# Reading a minibinder's interface with a CHAD domain

The starting design is a minibinder of 66 residues that lays its second and third helices against a largely helical face of its target, a CHAD domain-containing protein from Vibrio.

Target sequence: MTFANQKIADQFRKVNNSQRKISPASKDDVIHTLRIKCKALRYLLECFSAIYPAQPHKENVQQLKLLQDKLGDFNDTSTQIAFFTQLRKDKRYNKPDRQVLKSLIKQIKQAHEQSRQSTLLRLKSFDSFINDASTLEIYR

Starting design: EDELYKVNAKEFKKYLFGKNIKKALELLRALIEIASSPGQIEKLIDEFLDAVEDDDDDDRRRRRRR

In silico complex, binder last:
Amino acid sequence: MTFANQKIADQFRKVNNSQRKISPASKDDVIHTLRIKCKALRYLLECFSAIYPAQPHKENVQQLKLLQDKLGDFNDTSTQIAFFTQLRKDKRYNKPDRQVLKSLIKQIKQAHEQSRQSTLLRLKSFDSFINDASTLEIYR
Amino acid sequence: EDELYKVNAKEFKKYLFGKNIKKALELLRALIEIASSPGQIEKLIDEFLDAVEDDDDDDRRRRRRR
């Protein structure tokens, strides 16, 4: 199905373009943009799973899921930071409770930076996998 | 058949408008199997991908699921 091949190749191109913009200094928004494009790619691959050779298609989906797990962890800690930062501004909490929230936010920020490094490492593996000579040949 | 496709495509757009991406995906997979014309499916795929990107802009303020 030529249409399916074109859509999948286009979405892989969008993911590759997005990941090339990522460096250790990248802002969270750049990483979140990649997460969105990977989610769209995974759904697209699921839509057409029946028309491709099962084993290589499944391997591509699995590699994408590994990256998505890391991107999800990064997004989860980003969301937690935003939530508790806003909660800490609530004047109903006394001074000891606000100190507990401050300490919690600090711990989550540390986890967020660990997830950034884990994501960057996974990206190198994903990039190597996707750009291997024959990996995307079934979509041509 | 063409009428079955039209009914399912309407249901797909209903779920997509309601931001139920998972239900919309299930219907899209079914539509791909019954479609006799790739041209009709291409438009629905484009709409689905746009909706996924729009939904994730809102997801930055919500809990995440993998």

From helix 2, the binder's Ile21, Leu25, Leu28 and Ile32 cover a patch formed by the target's Tyr43, Cys47 and Phe48. Helix 3 runs from the target's Phe3 and Lys7, past Leu44 and Ala40, to Ile36, and gives way to a tail of aspartates and arginines. All structures and effects described here come from a predictive model, not from measurement, and real binding may differ.

## The two helices and the Tyr43 patch

The first mutant is L28R/I41F/R64M, and predicted binding goes down sharply. The binder's Leu28 originally rests against the target's Cys47, and Ile41 against the target's Phe3, while Arg64 has no regular partner. The mutant cannot be placed reliably, so we reason from those old contacts: a charge in one nonpolar site and a bulky ring in another could each spoil the fit.

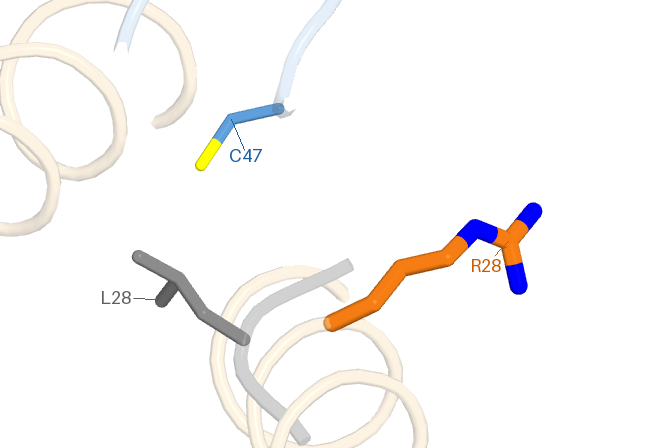
L28R is laid onto the earlier pose, with the old side chain gray, the new one orange and the target's Cys47 blue. Dashes in these pictures mark polar contacts in a single prediction; the text follows the consensus of the predictions, so the two can differ.

Judged against the starting design, I32R/E53I/R60M confers greatly diminished binding in the model, and its position is uncertain. Arginine replaces an isoleucine that lies against the target's Cys47 and Phe48, probably a poor home for a charge. The other swaps alter the contact with the target's Ile36 and remove an arginine that pairs with the target's Asp29.

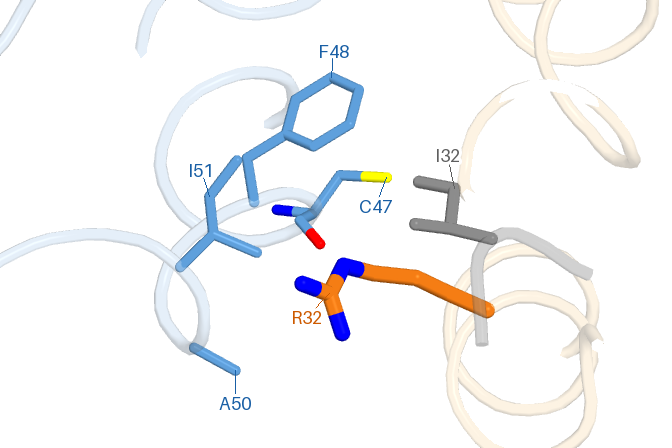
I32R is shown with the target's Cys47, Phe48, Ala50 and Ile51.

Introduced into the starting design, R29S/E42D/E53M produces a large predicted loss in binding. The binder's Glu42 normally touches the target's Phe3 and forms a salt bridge with its Lys7. Aspartate keeps the charge but is one carbon shorter, so reach may matter. With no dependable pose, however, we cannot separate this from the swaps at Arg29, on the rim, and Glu53, beside the target's Ile36.

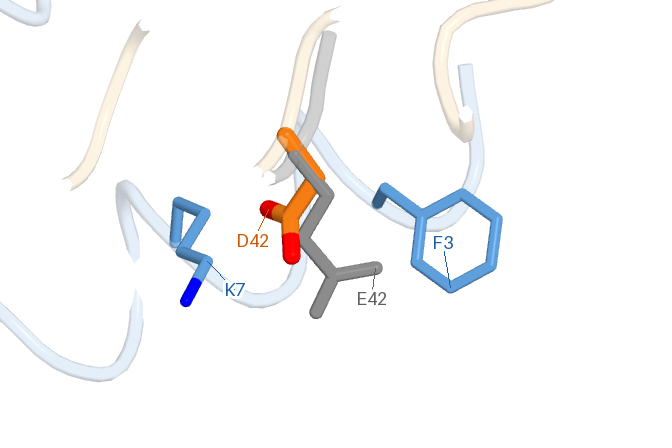
E42D is shown beside the target's Phe3 and Lys7.

F48M/E53R/D59E is modelled as a steep regression from the start, again without a settled pose. The binder's own Phe48 lies against the target's Tyr43, and flexible methionine may be a poor substitute for that ring. E53R also reverses a charge near the target's Lys37, which could cause repulsion. D59E alters only a faint contact with the target's Thr79.

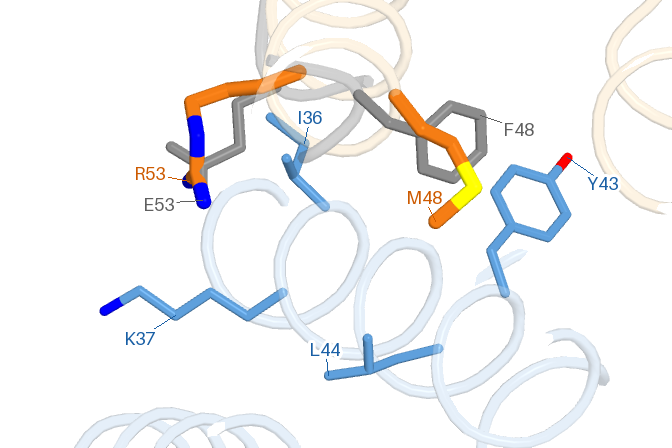
F48M and E53R appear with the target's Ile36, Lys37, Tyr43 and Leu44.

With L25F/P38D/R63S, predicted binding goes up. Where the binder's Leu25 meets only the target's Tyr43, Phe25 spreads across Tyr43, Glu46 and Cys47. Asp38 keeps proline's contact with the target's Phe3, and binder position 63 stays unengaged. The broader ring is an appealing explanation, although aspartate also suits the start of a helix. All three swaps are carried forward into the working design, the best so far and the base for the next mutant.

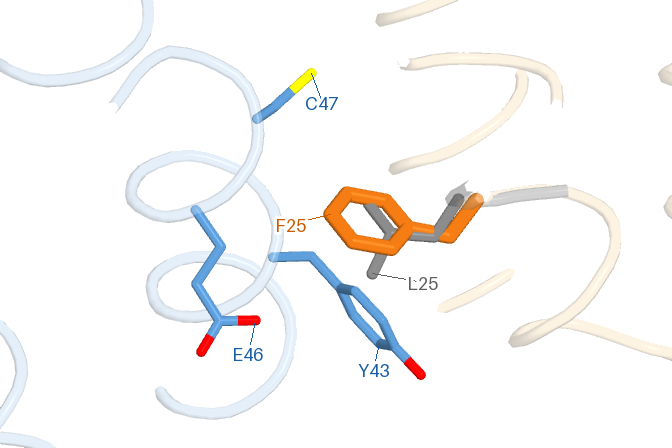
L25F is shown against the target's Tyr43, Glu46 and Cys47.

## Along helix 3

Judged against the working design, D38S/Q40E/S63R confers essentially no change in predicted binding, and it is not kept. The binder's Ser38 still meets the target's Phe3, Glu40 has no regular partner, and the restored Arg63 only grazes the target's Thr79. This suggests that the previous gain depends on neither Asp38 nor Ser63 specifically.

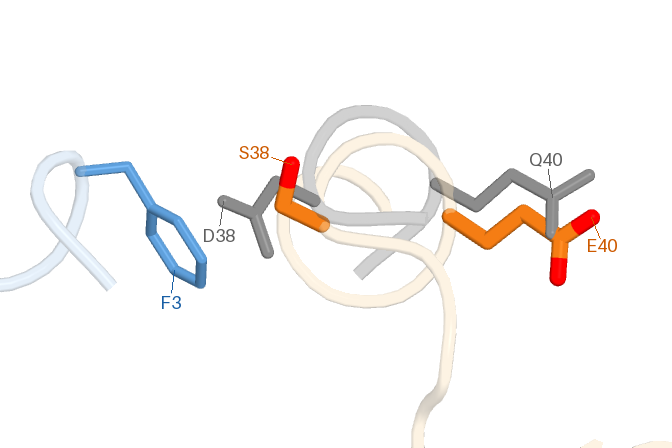
D38S and Q40E appear with the target's Phe3.

Introducing E42F/L49F/D58L produces a large loss in modelled binding, with no trustworthy pose. The binder's Leu49 fits against the target's Ala40 and Leu44, where phenylalanine may be too bulky. Phe42 also cannot supply the salt bridge to the target's Lys7. The binder's Asp58 has no lasting contact to lose at this stage.

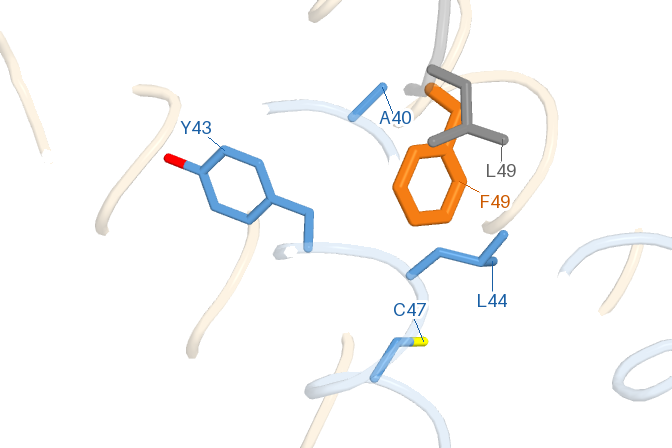
L49F is shown among the target's Ala40, Tyr43, Leu44 and Cys47.

K22L/E42M/D56S is predicted to be a severe regression from the working design. The binder's Met42 still touches the target's Phe3 but loses Lys7 entirely. Leu22 still brushes the target's Tyr43, and Ser56 still meets its Ile36. Elsewhere, binder residues 32, 45 and 52 each give up a nonpolar contact. The missing salt bridge is the likeliest cause, perhaps because it helps seat the helix.

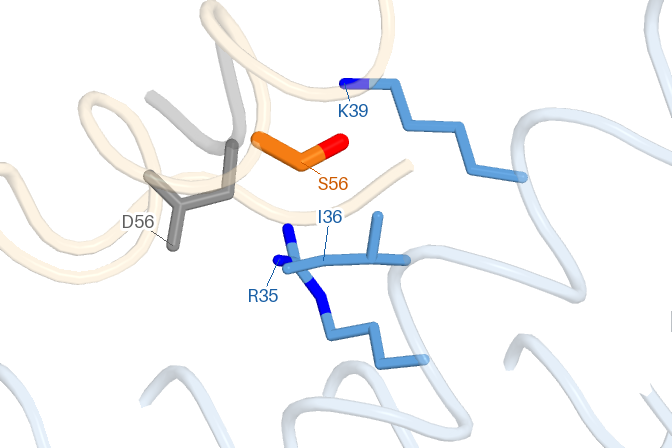
D56S is shown with the target's Arg35, Ile36 and Lys39.

For L49S/V52F/D55S, expected binding goes far down, and the model cannot settle on a placement. Serine would leave the target's Ala40 and Leu44 poorly covered. Meanwhile a large ring replaces the binder's compact Val52, which nestles among the target's Lys39, Ala40 and Tyr43. A hollow beside a bump probably matters more than losing the binder's Asp55, which only skims that lysine.

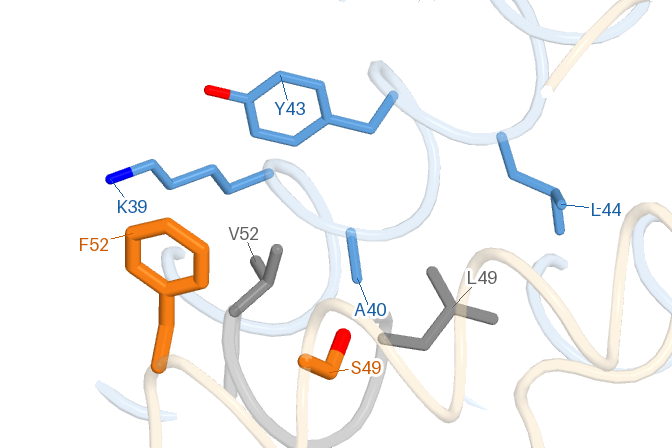
V52F and L49S are laid onto the earlier pose beside the target's Lys39, Ala40, Tyr43 and Leu44.

Compared with the working design, F17D/I45V/D56P confers improved binding in the prediction. The binder's Val45 keeps isoleucine's contact with the target's Phe48 but lets go of Phe3. Pro56 leaves the target's Ile36, and binder position 17 lies outside the interface both before and after. These contacts do not explain the gain. All three swaps join the working design, whose tail now pairs Asp58 with the target's Lys39 and Asp59 with its Arg35.

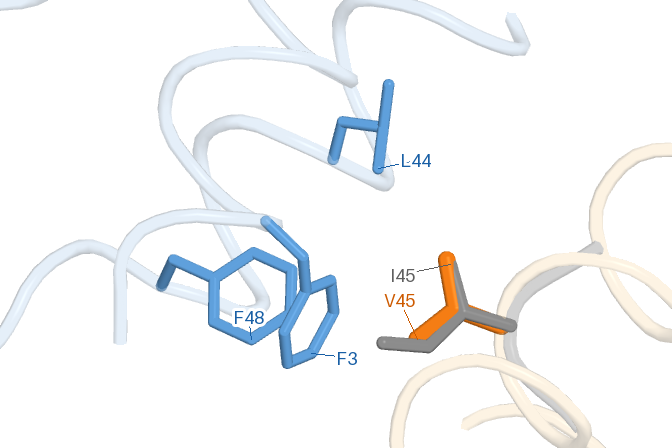
I45V is shown with the target's Phe3, Leu44 and Phe48.

Introduced into this new working design, F48H/V52A/D59N produces a heavy predicted loss in binding. No reliable pose emerges, but each swap takes something away. Histidine offers the target's Tyr43 a smaller, more polar ring, alanine fills less space beside the target's Ala40, and neutral asparagine cannot keep the salt bridge with its Arg35.

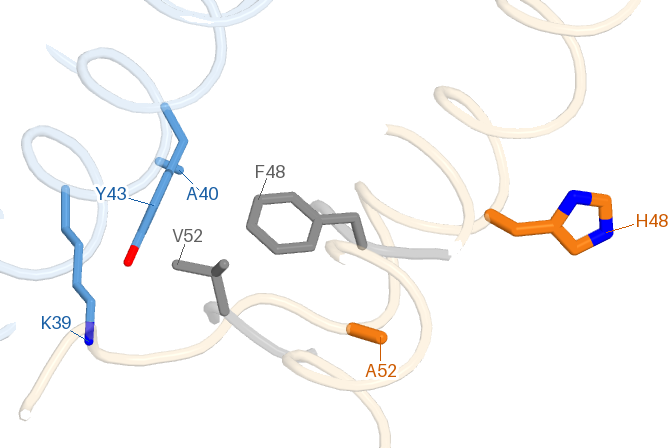
F48H and V52A are laid onto the earlier pose with the target's Lys39, Ala40 and Tyr43.

E42R/L49E/R64A is a computed regression from the working design. The binder's Arg42 stays against the target's Phe3, while the salt bridge to the target's Lys7 passes to Glu49. That glutamate keeps leucine's contact with the target's Leu44 but loses Ala40, and binder position 64 remains free. The relocated bridge may partly offset the cost of putting a charge in a nonpolar site.

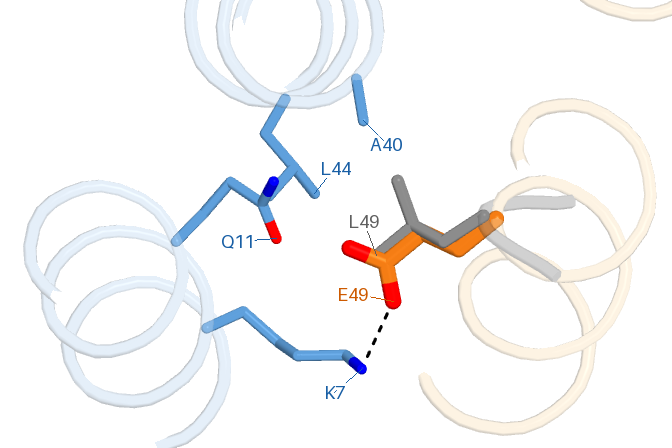
L49E is shown with the target's Lys7, Gln11, Ala40 and Leu44.

With V45Y/L49V/R64F, predicted binding drops steeply. The binder's Tyr45 leaves the target's Phe48, leans on Leu44 and hydrogen bonds to the backbone of Ala40 and Leu44. Val49 scarcely reaches the target's Ala40, Phe64 finds its Lys39, and the whole binder shifts. Tyrosine seems too large for valine's space, and new hydrogen bonds need not repay a disturbed fit.

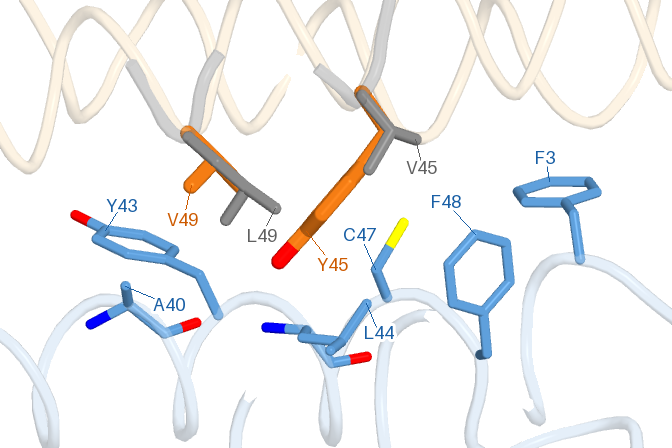
V45Y and L49V appear among the target's Phe3, Ala40, Tyr43, Leu44, Cys47 and Phe48.

## Around the target's Tyr43

Set against the working design, F25W/D46L/R60Q confers diminished binding in the model. The binder's Trp25 keeps phenylalanine's neighbours and adds a hydrogen bond to the backbone of the target's Tyr43. The pose shifts, and Gln60 reaches the target's Lys39 and Tyr43. However, the target's Lys7 loses its salt bridges to both Asp46 and Glu42 of the binder, with Leu46 merely lying against it. That loss may outweigh the additions, so tryptophan cannot be blamed on its own.

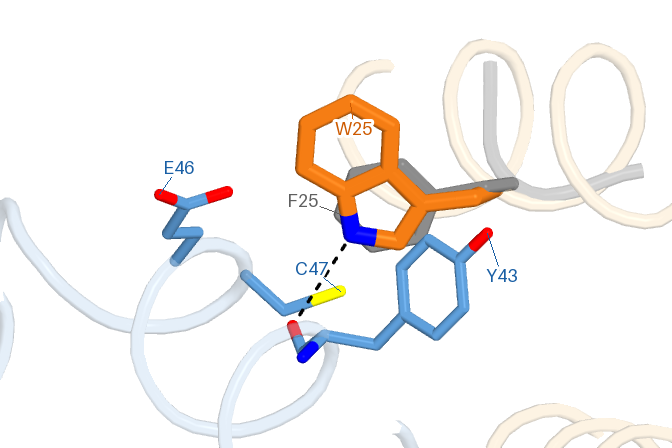
F25W is shown against the target's Tyr43, Glu46 and Cys47.

Placed in the working design, E42R/F48H/D59S produces a large expected loss in binding and leaves the pose unresolved. It removes acidic partners of the target's Lys7 and Arg35 and again offers histidine to its Tyr43. Both mutants containing F48H fare very poorly, which casts suspicion on that swap without isolating it.

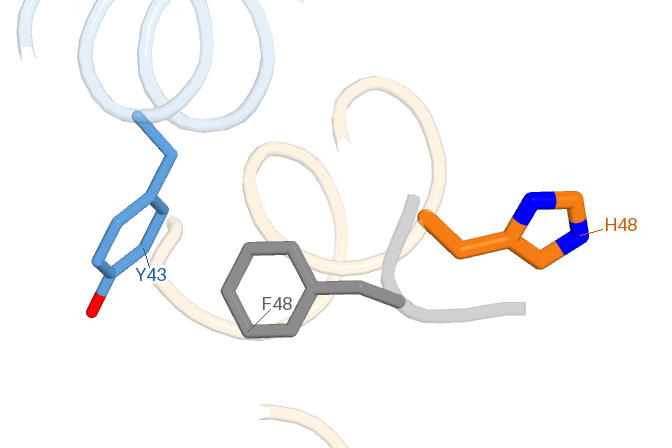
F48H is laid onto the earlier pose beside the target's Tyr43.

F25H/D58L/D59E amounts to little predicted change from the working design, which stays as it is. The binder's His25 touches the target's Tyr43 and Glu46 and hydrogen bonds to the Tyr43 backbone, while the binder's Arg29 and Ile32 take over the contact with the target's Cys47. Tail positions 58 and 59 lose their salt bridges, so those bridges appear dispensable or readily compensated.

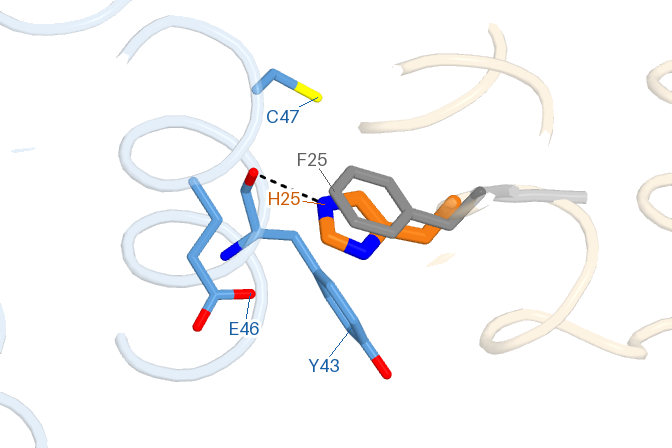
F25H is shown with the target's Tyr43, Glu46 and Cys47.

For F48L/L49A/D59W, modelled binding goes down greatly. The binder's Leu48 still meets the target's Tyr43, but Ala49 falls short of the target's Ala40 and Leu44. Trp59 trades the salt bridge with the target's Arg35 for contacts with His32, Asn75, Ser78 and Thr79, hydrogen bonds included. A well-connected tail apparently cannot make up for thinner packing in the middle of helix 3.

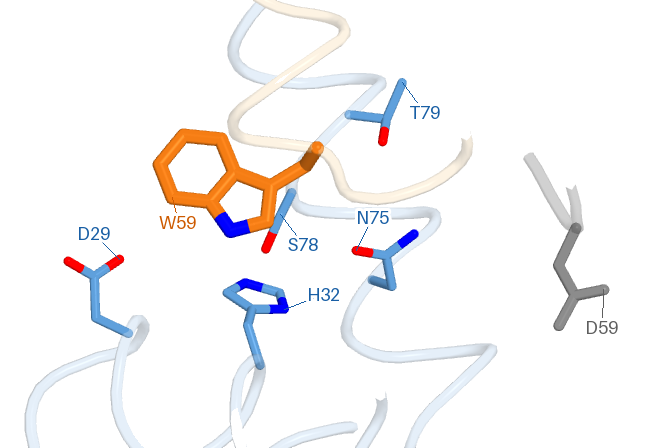
D59W appears with the target's Asp29, His32, Asn75, Ser78 and Thr79, the old binder laid onto the new pose.

## The edges of the interface

Judged against the working design, D38E/I41L/D46E confers weaker predicted binding. Each swap looks conservative, yet the binder's Glu38 moves from the target's Phe3 to Met1, and Leu41 loses isoleucine's hold on the target's Phe3 and Phe48. Glu46 keeps its bridge to the target's Lys7, but the binder's Glu42 loses its own. Length and branching seem to matter here even when charge and polarity are preserved.

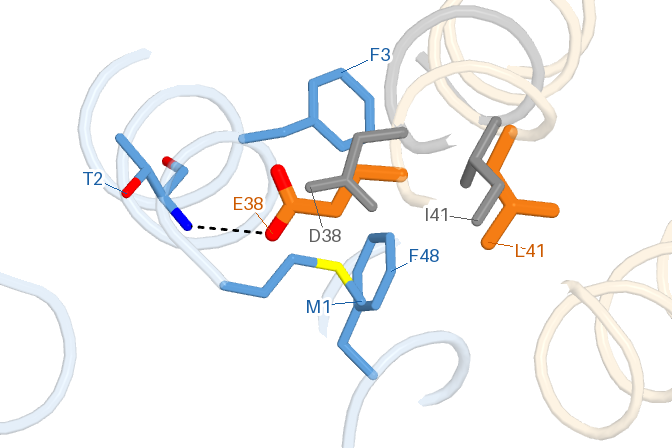
D38E and I41L appear with the target's Met1, Thr2, Phe3 and Phe48.

Introduced into the working design, I32V/D58N/R65F produces a predicted gain in binding. The binder's Val32 settles against the target's Cys47 and Phe48, which Ile32 only brushes in the working design. Asn58 exchanges a salt bridge with the target's Lys39 for contact with Ile36, and the previously free position 65 lightly touches the target's Arg35 and Asn75. The binder's Asp55 now pairs with the target's Lys39, and Glu53 turns from the target's Ile36 to Lys37, although Leu49 loses the target's Ala40. Closer seating of helix 2 and the rearranged charge pairs may both contribute, and all three swaps are kept.

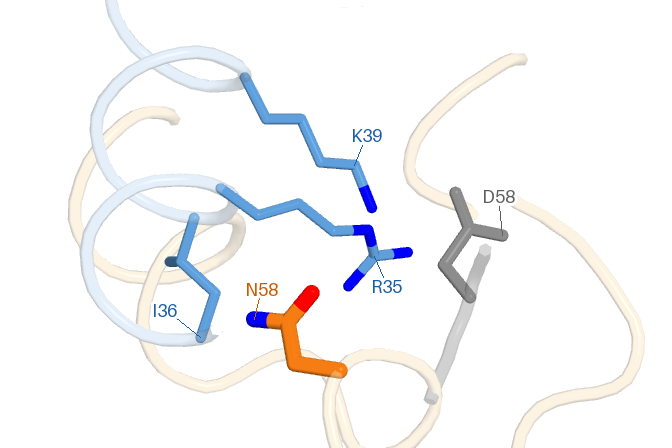
D58N appears with the target's Arg35, Ile36 and Lys39, the old binder laid onto the new pose.

## The whole interface

This last mutant is the best design overall and is predicted to bind far better than the start, in a confidently modelled pose. It combines L25F/P38D/R63S, F17D/I45V/D56P and I32V/D58N/R65F.

Final design: EDELYKVNAKEFKKYLDGKNIKKAFELLRALVEIASSDGQIEKLVDEFLDAVEDDPDNDRRRSRFR

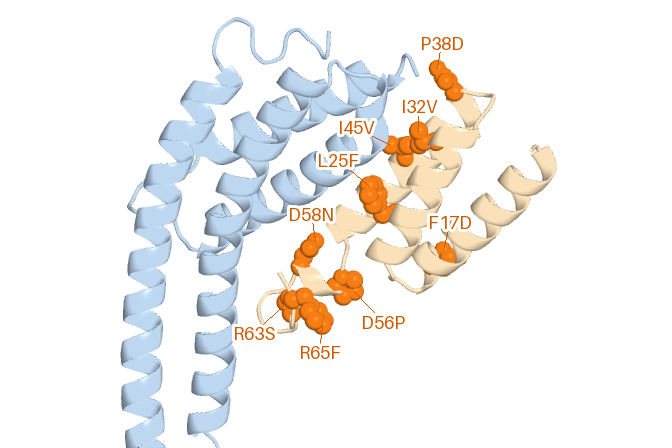
The final complex shows the target in pale blue and the binder in pale orange, with side chains that differ from the start as orange spheres.

Because the swaps come in groups, preferences at single positions remain inferences. Above all, the predictions favor a closely fitted nonpolar face. On binder helix 2, that means Ile21 and a ring such as Phe25 by the target's Tyr43, with Leu28 and a compact Val32 by its Cys47. On binder helix 3, it means Ile41 and a small, branched Val45 by the target's Phe3, followed by Phe48, Leu49 and Val52 over the target's Tyr43, Leu44 and Ala40. Every mutant that alters binder position 48, 49 or 52 is predicted to bind worse.

Around that face, the predictions favor acidic partners for the target's lysines: the binder's Glu42 and Asp46 for Lys7, Glu53 for Lys37 and Asp55 for Lys39. The tail allows more variation. The changes to avoid are arginine at binder positions 28 and 32, bulky rings at 41, 45, 49 and 52, a smaller or polar residue at 49, and any loss of the pairing between the binder's Glu42 and the target's Lys7.